# Side-chain replacements in a minibinder against a PqqD family chaperone

The target was an HPr-rel-A system PqqD family peptide chaperone from Sedimenticola, or possibly one domain of it, and the binder was a 76-residue miniprotein.

Target sequence: MNLNGASLKVSHSAWSLATSGEYHWAQWNDSDEIVLYFTGSGDTFLISYFGYLLLDALKGSPKTAEDLDKLLSASDSIPHDLLPIPKEMIDSHLFHFQKLGLIEL

Starting binder sequence: MAKLEIEIDDKYGIITLRVSRDELEEVYEELKERLENNSGESKRLRELFERAIKVLEKAIPLIEKFEEEEEKEKRR

Predicted complex (target, then binder):
Amino acid sequence: MNLNGASLKVSHSAWSLATSGEYHWAQWNDSDEIVLYFTGSGDTFLISYFGYLLLDALKGSPKTAEDLDKLLSASDSIPHDLLPIPKEMIDSHLFHFQKLGLIEL
Amino acid sequence: MAKLEIEIDDKYGIITLRVSRDELEEVYEELKERLENNSGESKRLRELFERAIKVLEKAIPLIEKFEEEEEKEKRR
């Protein structure tokens, strides 16, 4: 069964940070979670550290899910027990961030 | 209660807590009041409220710092 268009686009399309605002992050000690304030919507979010790494990797240029997999897999920031990164883990985060207005194609 | 949205994706542990800037302080105070008044929420719901409070305690100074920097830029 073929996936509907949004899931397939996530796999092959280059993602960018939304241009409608700025991203402000804070992390508290003893937590793997990140507080994010996005000025474009005025919303505050709690996201995973893995989610933060995805958003951080997008700061320089648009990247596909495959690009992100390669970058994060080569990164010193990824715990060894996450490797290999499940493909759906990246796709699910990207789709979720798109729904929140934090990234765009 | 002021608008607070919580979305949990258990598949990969994605947790999203969404509070607009306009509602942020009101939501914070309301959550604290509910926990102090022991209003009969389930254990899971109380845990979510406690987590939300921790997030907002970190977010408020972050946002205030950003707003101060914006105000300084406008006054130059």
């Amino acid at each position: 069964m073929n996936l509907n268009g949004a899931s397939l686009k996530v796999s092959h399309s280059a993602w960018s940070l939304a241009t409608s605002g700025e991203y402000h992050w804070a992390q508290w000690n003893d937590s793997d979670e990140i507080v994010l304030y996005f000025t474009g919507s005025g919303d505050t979010f709690l996201i995973s550290y893995f989610g933060y790494l995805l958003l951080d990797a997008l700061k320089g240029s648009p990247k596909t899910a495959e690009d992100l997999d390669k970058l994060l897999s080569a990164s010193d920031s990824i715990p060894h027990d996450l490797l290999p990164i499940p493909k759906e883990m990246i796709d699910s985060h990207l789709f979720h961030f798109q729904k929140l207005g934090l990234i765009e194609l | 209660m002021a608008k607070l949205e919580i979305e949990i994706d258990d598949k990969y542990g994605i947790i999203t807590l969404r509070v607009s800037r306009d509602e942020l302080e009101e939501v914070y105070e309301e959550l604290k009041e509910r926990l102090e008044n022991n209003s009969g929420e389930s254990k899971r719901l109380r845990e979510l409220f406690e987590r939300a409070i921790k997030v907002l305690e970190k977010a408020i100074p972050l946002i205030e710092k950003f707003e101060e920097e914006e105000e300084k830029e406008k006054r130059r």

In the starting model, the binder's second strand ran along the target strand carrying Asp43 to Leu46. Its second helix covered the target's sheet around His24, Trp28, Val35 and Tyr37, while its first two strands and their connecting loop met the target helix spanning Glu88 to Leu100.

All structures and binding effects described here were computed, and none was measured. Each design was made from the best binder so far, called the parent, and compared with it. Replaced residues always belong to the binder, and the partners they touch belong to the target.

## Leu17Glu, Arg18Tyr, Ile63Val and Glu70Lys

On the binder's second strand, Leu17 grazed target residues Thr44 to Leu46, and Arg18 lay against Phe45 and formed a salt bridge with Asp43. On the second helix, Ile63 touched Tyr37, while Glu70 had no steady partner. With all four replaced, the binder was predicted to bind far more weakly than the parent.

No reliable pose emerged. A carboxylate beside the target's hydrophobic Leu46 may have been costly, but the replacements could not be judged separately.

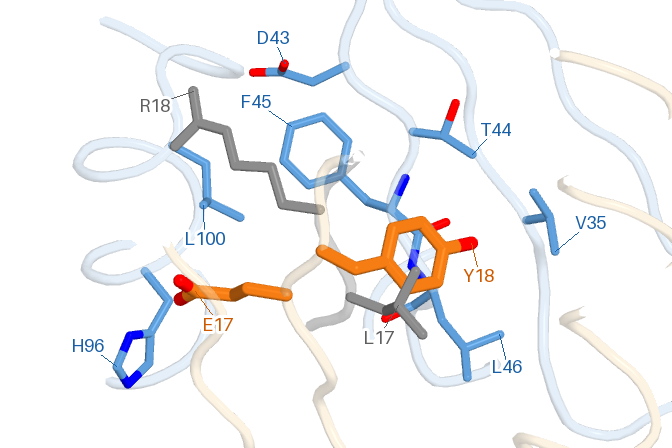
Arg18Tyr and Leu17Glu near target Asp43, Phe45 and Leu46, with old side chains gray, new ones orange and target residues blue. Dashes in these pictures mark polar contacts in a single prediction; the text counts only contacts that most of the models share.

## Lys11Asp and Leu17Lys

Lys11, in a binder loop, had no lasting contact, and Leu17 only brushed the target strand. When aspartate and lysine were introduced there, predicted binding was greatly weakened.

The complex again could not be placed with confidence. Both designs had put a charge at position 17, suggesting that either sign was unwelcome, although neither tested this alone.

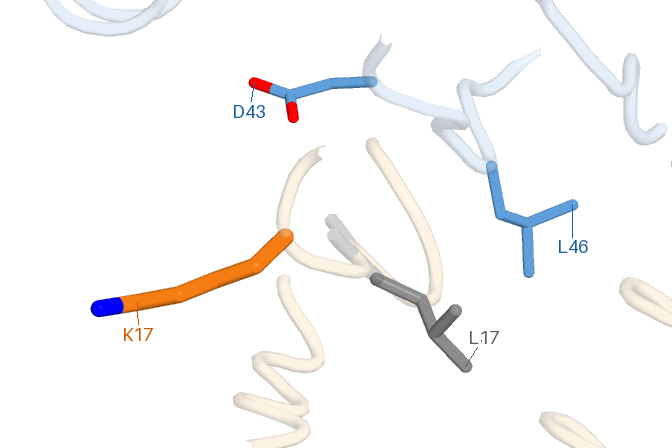
Leu17Lys, laid onto the parent's pose, near target Asp43 and Leu46.

## Ile14Leu and Lys58Arg

The binder's Ile14 rested on Ser92, His93 and His96 of the target helix, and Lys58 lay across Ala26, Trp28 and Val35. The predicted effect of replacing both was weaker binding.

There was no dependable pose to explain why two conservative changes fared this way. The starting binder remained the parent.

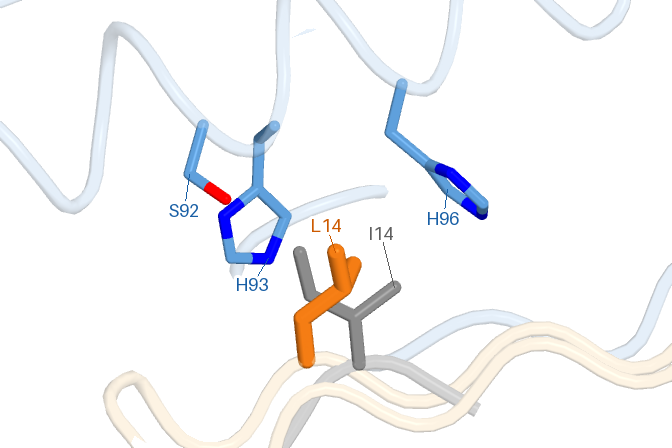
Ile14Leu beside target Ser92, His93 and His96.

## Tyr12Leu, Leu17Tyr, Val55Phe and Leu62Phe

Tyr12, in the binder's loop, touched target Glu88 and Met89, while Leu17 made only glancing contact. On the second helix, Val55 met Trp28, Val35 and Leu46, and Leu62 met His24 and Trp25. This variant's modelled engagement with the target intensified, and it became the parent.

Leu12 touched Glu88 and Ser92. Tyr17 lay against Leu46 and shared a backbone hydrogen bond with it. Phe55 reached Val35, Thr44, Phe45 and Leu46, and Phe62 added Ala26 and Val35 to its position's partners. The larger rings plausibly covered the hydrophobic sheet more fully, though the credit belonged to the set.

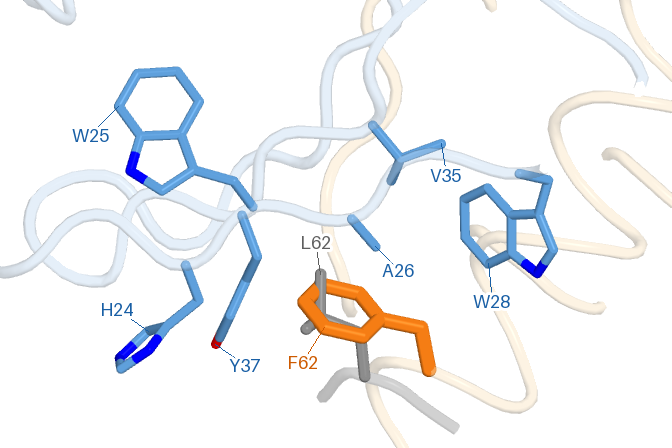
Leu62Phe among target His24, Trp25, Ala26 and Val35.

## Arg18Glu and Phe66Leu

The binder's Arg18 paired with target Asp43 and touched Phe45 and Leu100, while Phe66 sat against His24, Tyr37 and Thr39. With glutamate and leucine in their places, predicted binding was flat, and the parent was kept.

Glu18 still touched Phe45 but put a like charge near Asp43, and Leu66 retained His24 and Tyr37. The salt bridge at position 18 therefore seemed dispensable here, perhaps offset by one gained between binder Glu7 and target Lys99.

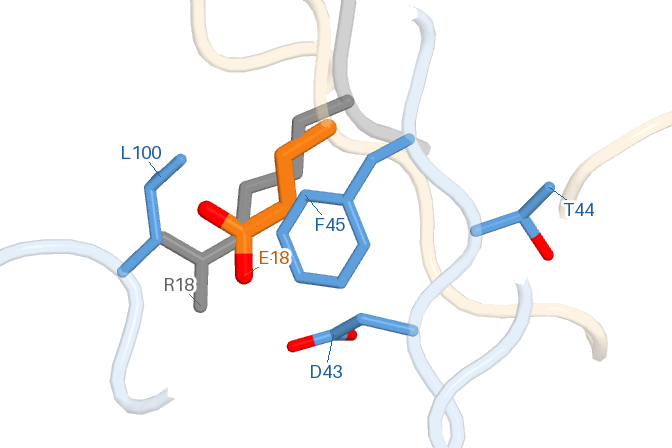
Arg18Glu near target Asp43, Phe45 and Leu100.

## Thr16Ile and Arg18Lys

On the binder's second strand, Thr16 hydrogen-bonded to target His96, and Arg18 held its salt bridge with Asp43. The doubly replaced binder was predicted to bind more strongly and became the parent.

Ile16 gave up the hydrogen bond and settled against Ile47, Phe97 and Leu100, while Lys18 preserved the salt bridge. Binder Glu7 also gained polar contacts with His96 and Lys99. Filling a hydrophobic patch with isoleucine was a plausible explanation, but that replacement was not isolated.

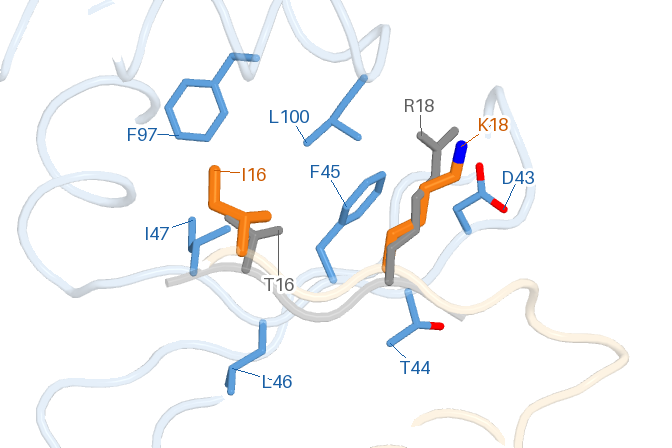
Thr16Ile and Arg18Lys with target Asp43, Phe45, Ile47, Phe97 and Leu100.

## Lys58Arg

In this parent, Lys58 on the second helix touched only the target's Trp28. When arginine was introduced alone, predicted binding improved, and the replacement was carried forward.

Arg58 kept the Trp28 contact and formed a salt bridge with Asp30. Its broad guanidinium group probably suited a spot with an aromatic ring and a carboxylate close together. The same replacement had fared differently alongside Ile14Leu in the starting binder, so context apparently mattered.

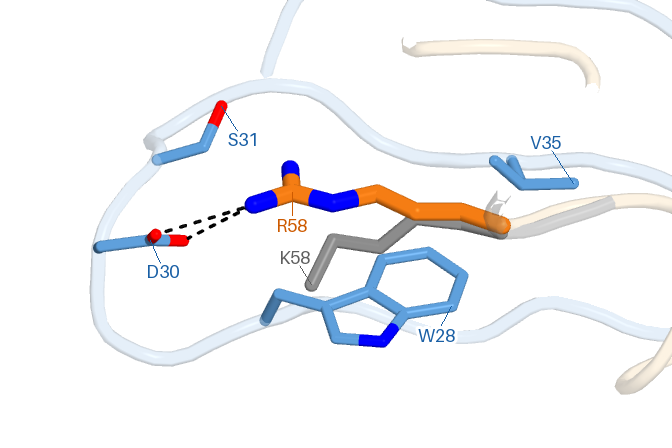
Lys58Arg beside target Trp28 and Asp30.

## Leu12Arg and Ile14Glu

The binder's Leu12 touched target Glu88 and Met89, and Ile14 touched Met89 and His93. The computed effect of making both charged was much weaker binding.

Arg12 kept only Met89 and made no salt bridge with Glu88. Glu14 hydrogen-bonded to Ser48 and His93 but left Met89. Those bonds probably did not repay the cost of drawing charges out of water and losing nonpolar contact.

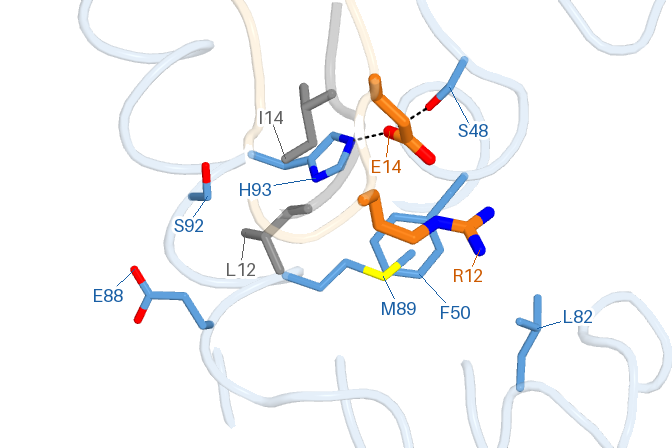
Ile14Glu and Leu12Arg near target Ser48, Glu88, Met89 and His93.

## Glu7Arg and Arg58Gln

Glu7, on the binder's first strand, hydrogen-bonded to target His96, paired with Lys99 and touched Leu100. Arg58 engaged Trp28 and Asp30. With both replaced, predicted engagement with the target faded sharply.

No trustworthy pose was found. Arginine would bring a like charge toward Lys99, and glutamine could not form a salt bridge with Asp30, so either might have contributed.

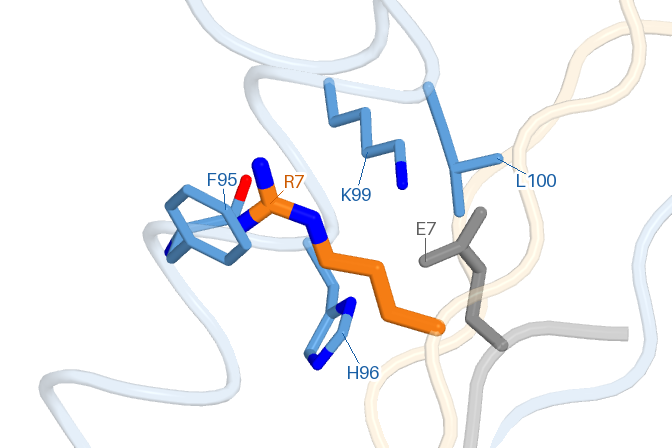
Glu7Arg, laid onto the parent's pose, near target His96, Lys99 and Leu100.

## Glu7Tyr

Here tyrosine alone replaced the binder's Glu7, the partner of target His96, Lys99 and Leu100. Predicted binding was level with the parent, which stayed in place.

Tyr7 lay against His96 and Leu100 without the hydrogen bond or salt bridge. Ring packing apparently made up for them, suggesting that a negative charge was not essential here.

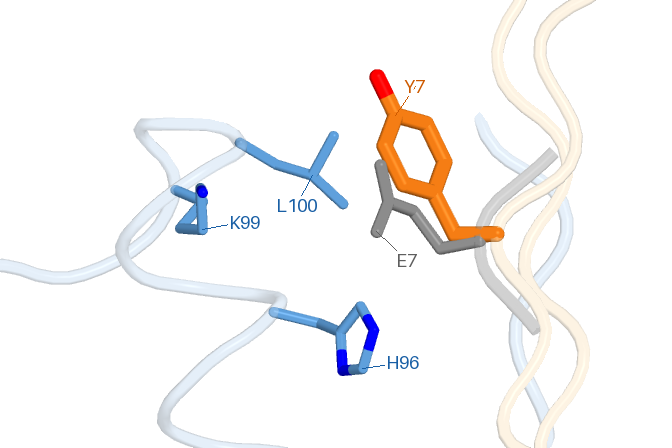
Glu7Tyr beside target His96, Lys99 and Leu100.

## Ser20Asn and Phe55Leu

The binder's Ser20 skimmed target Gly42 and Asp43, whereas Phe55 covered Val35, Thr44, Phe45 and Leu46. The binder carrying both replacements was predicted to bind far more weakly.

Its pose was uncertain. The smaller leucine may have left the hydrophobic patch underfilled, though an effect of Asn20 could not be excluded.

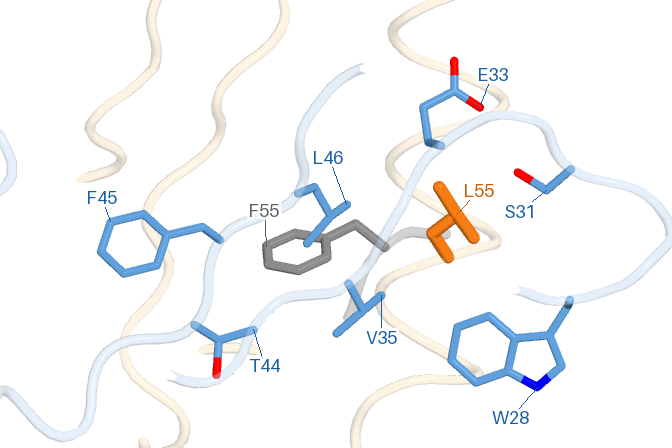
Phe55Leu among target Val35, Thr44, Phe45 and Leu46.

## Arg21Gln and Phe66Trp

Arg21, in a binder loop, made a backbone hydrogen bond with target Gly42, and Phe66 rested on His24 and Tyr37. When glutamine and tryptophan were introduced, predicted binding was weakened.

Gln21 kept that bond and added one to Tyr37, while Trp66 had the same partners as phenylalanine. These local contacts did not explain the decline, although the distant binder residue Glu7 lost several of its own.

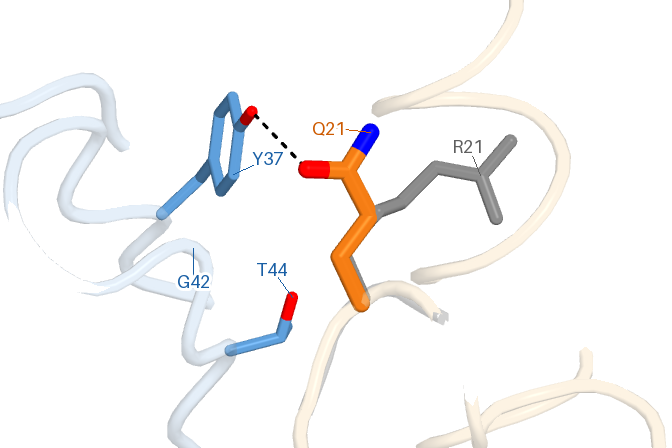
Arg21Gln near target Tyr37, Gly42 and Thr44.

## Ser20Asn and Arg58Glu

Ser20 on the binder's second strand barely reached the target, while Arg58 lay on Trp28 and paired with Asp30. The expected effect of this pair of replacements was weaker binding.

Asn20 gained hydrogen bonds to Asp43 and the backbone of Ser41. Glu58 stayed on Trp28 but lost the salt bridge, and binder Glu7 lost its polar contacts. The charge reversal probably outweighed anything asparagine offered.

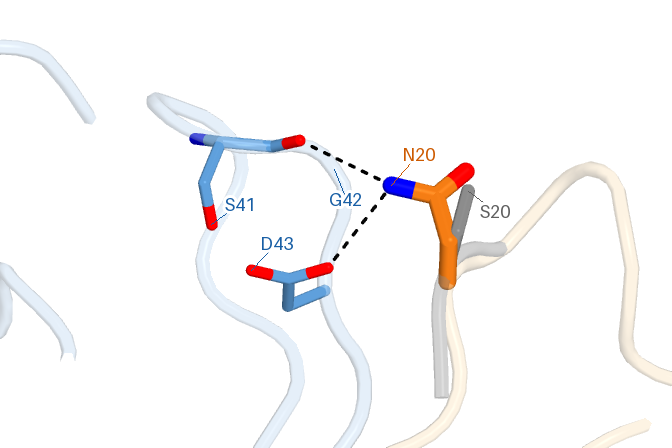
Ser20Asn beside target Ser41, Gly42 and Asp43.

## Ile14Leu

The binder's Ile14 touched Met89 and His93 on the target helix. With leucine there, modelled engagement remained steady, and isoleucine was retained.

Leu14 touched Ser92, His93 and His96 instead. In this parent, the two equally sized hydrophobic side chains seemed to cover the helix about equally well.

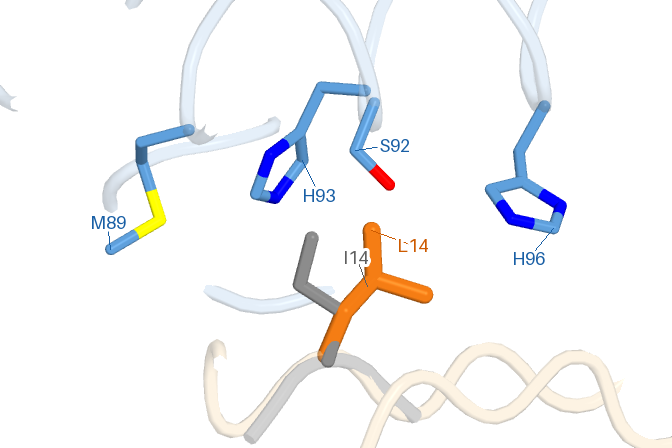
Ile14Leu among target Met89, Ser92, His93 and His96.

## Arg21Lys and Ile63Met

The binder's Arg21 held target Gly42 through its backbone, and Ile63 touched Tyr37 and Thr44. With lysine and methionine in their places, predicted binding was up, and this design became the parent.

Lys21 kept the backbone bond and now lay against Tyr37 and Gly42, while Met63 had the same partners as isoleucine. Binder Val19 and Leu24 gained contacts with Thr44. Two unbranched, flexible side chains may have allowed a closer fit, but their contributions were not separated.

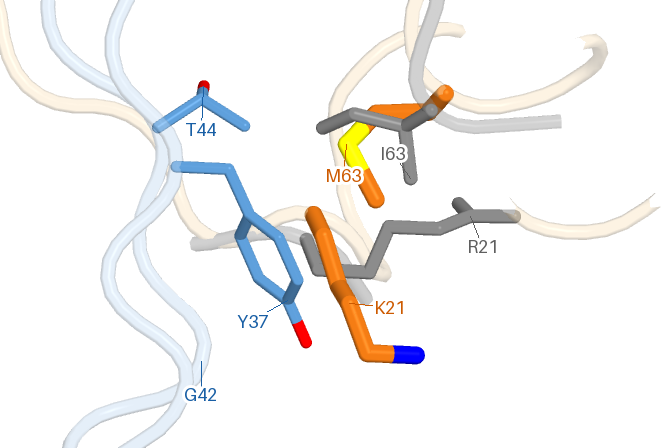
Arg21Lys and Ile63Met around target Tyr37, Gly42 and Thr44.

## Glu7Tyr and Ile14Leu

The binder's Glu7 engaged target His96, Lys99 and Leu100, and Ile14 touched Met89, Ser92 and His93. The binder combining these replacements was predicted to bind about as strongly as the parent, so neither was adopted.

Tyr7 rested on His96 and Leu100, and Leu14 on His93 and His96. As when each was tried alone, they appeared to trade one set of contacts for an equivalent set.

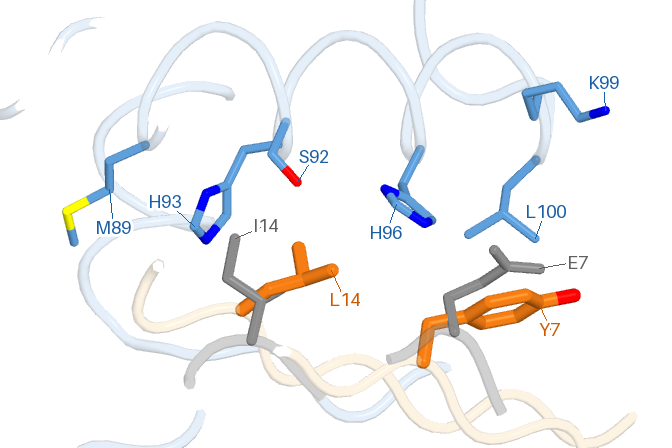
Glu7Tyr and Ile14Leu along target His93, His96, Lys99 and Leu100.

## Leu12Ser, Tyr17Phe, Lys21Glu and Phe62Val

In the parent, Leu12 touched target Glu88 and Met89, Tyr17 touched Leu46, and Lys21 touched Tyr37 and Gly42. Phe62 covered His24, Trp25, Ala26 and Val35. When all four were replaced, predicted binding was weakened.

Phe17 and Glu21 preserved their predecessors' contacts. Ser12 exchanged packing for hydrogen bonds to Ser92 and the Glu88 backbone, and Val62 reached only Ala26 and Trp28. Reduced nonpolar coverage at positions 12 and 62 was a plausible cause.

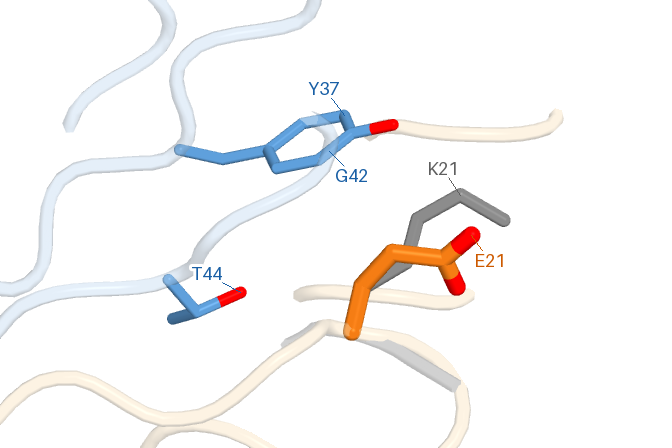
Lys21Glu near target Tyr37, Gly42 and Thr44.

## Leu12Phe, Tyr17Trp, Arg58Tyr and Ala59Lys

The binder's Leu12 sat on target Glu88 and Met89, and Tyr17 on Leu46. Arg58 engaged Trp28 and Asp30 and by now also hydrogen-bonded to Ser31, while Ala59 grazed Val35. The predicted effect of the four replacements was far weaker binding.

No pose was convincing. Crowding, loss of the Asp30 salt bridge or a charge beside Val35 could each have been responsible.

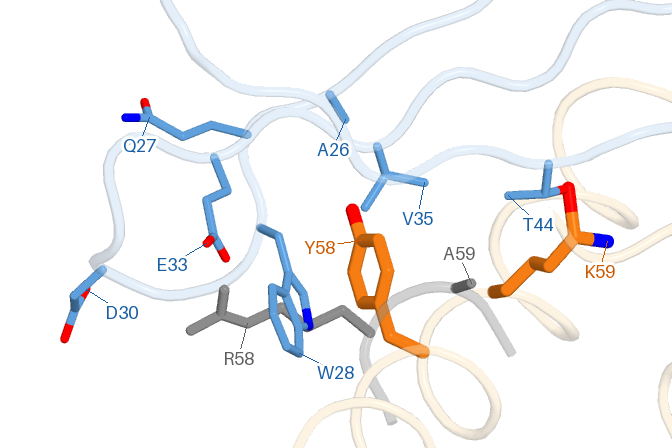
Arg58Tyr and Ala59Lys near target Trp28, Asp30 and Val35.

## Arg58Glu

Glutamate alone replaced the binder's Arg58, which touched target Trp28, paired with Asp30 and hydrogen-bonded to Ser31. This variant's computed engagement with the target faded steeply.

Glu58 kept only Trp28, and binder Glu7 also lost several contacts. An acid probably suited this spot poorly because the target presented Asp30 and Glu33 nearby. The decline exceeded the one seen alongside Ser20Asn, hinting that Asn20 had compensated, although the parents differed.

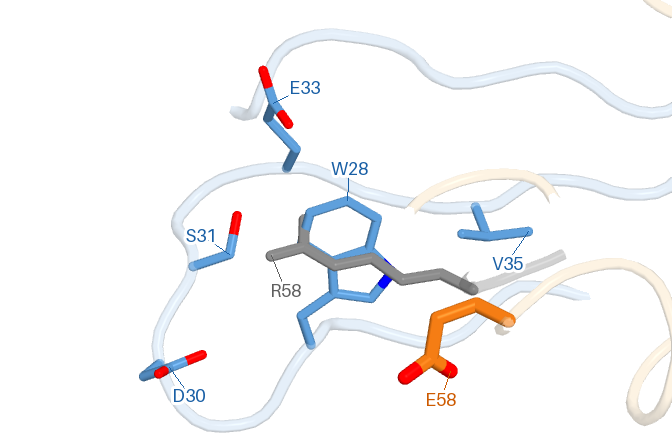
Arg58Glu near target Trp28, Asp30, Ser31 and Glu33.

## The resulting binder

The best design overall was the one that added Arg21Lys and Ile63Met, having inherited Tyr12Leu, Thr16Ile, Leu17Tyr, Arg18Lys, Val55Phe, Lys58Arg and Leu62Phe. Its interface was modelled with confidence, and it was predicted to bind far better than the starting binder.

Final binder sequence: MAKLEIEIDDKLGIIIYKVSKDELEEVYEELKERLENNSGESKRLRELFERAIKFLERAIPFMEKFEEEEEKEKRR

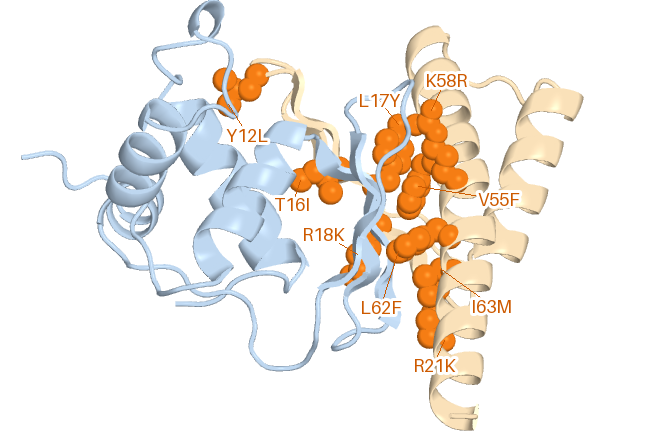
The whole final complex, with the target pale blue, the binder pale orange and side chains that differ from the start as orange spheres.

## What this target wanted from a binder

The predictions favored a binder strand paired with the target's backbone, through positions 17, 19 and 21 to Leu46, Thr44 and Gly42, with hydrophobic packing on both sides. Over the target's sheet, they favored phenylalanines at binder positions 55 and 62, an uncharged ring such as tyrosine at 17, and lysine at 21 with methionine at 63 near Tyr37. Toward the target helix, they favored aliphatic residues at 12, 14 and 16, with Ile16 reaching Ile47, Phe97 and Leu100. Most of these preferences came from grouped replacements.

The clearest single preference was for arginine at binder position 58, beside target Trp28 and Asp30. Other positions were more forgiving: 7 accepted glutamate or tyrosine, 14 accepted isoleucine or leucine, and the salt bridge from 18 appeared optional.

The predictions argued most directly against an acid at 58. With less certainty, they also disfavored charges at 12, 14 and 17, arginine at 7 near target Lys99, and smaller side chains at 55 and 62, even where accompanying changes supplied new hydrogen bonds.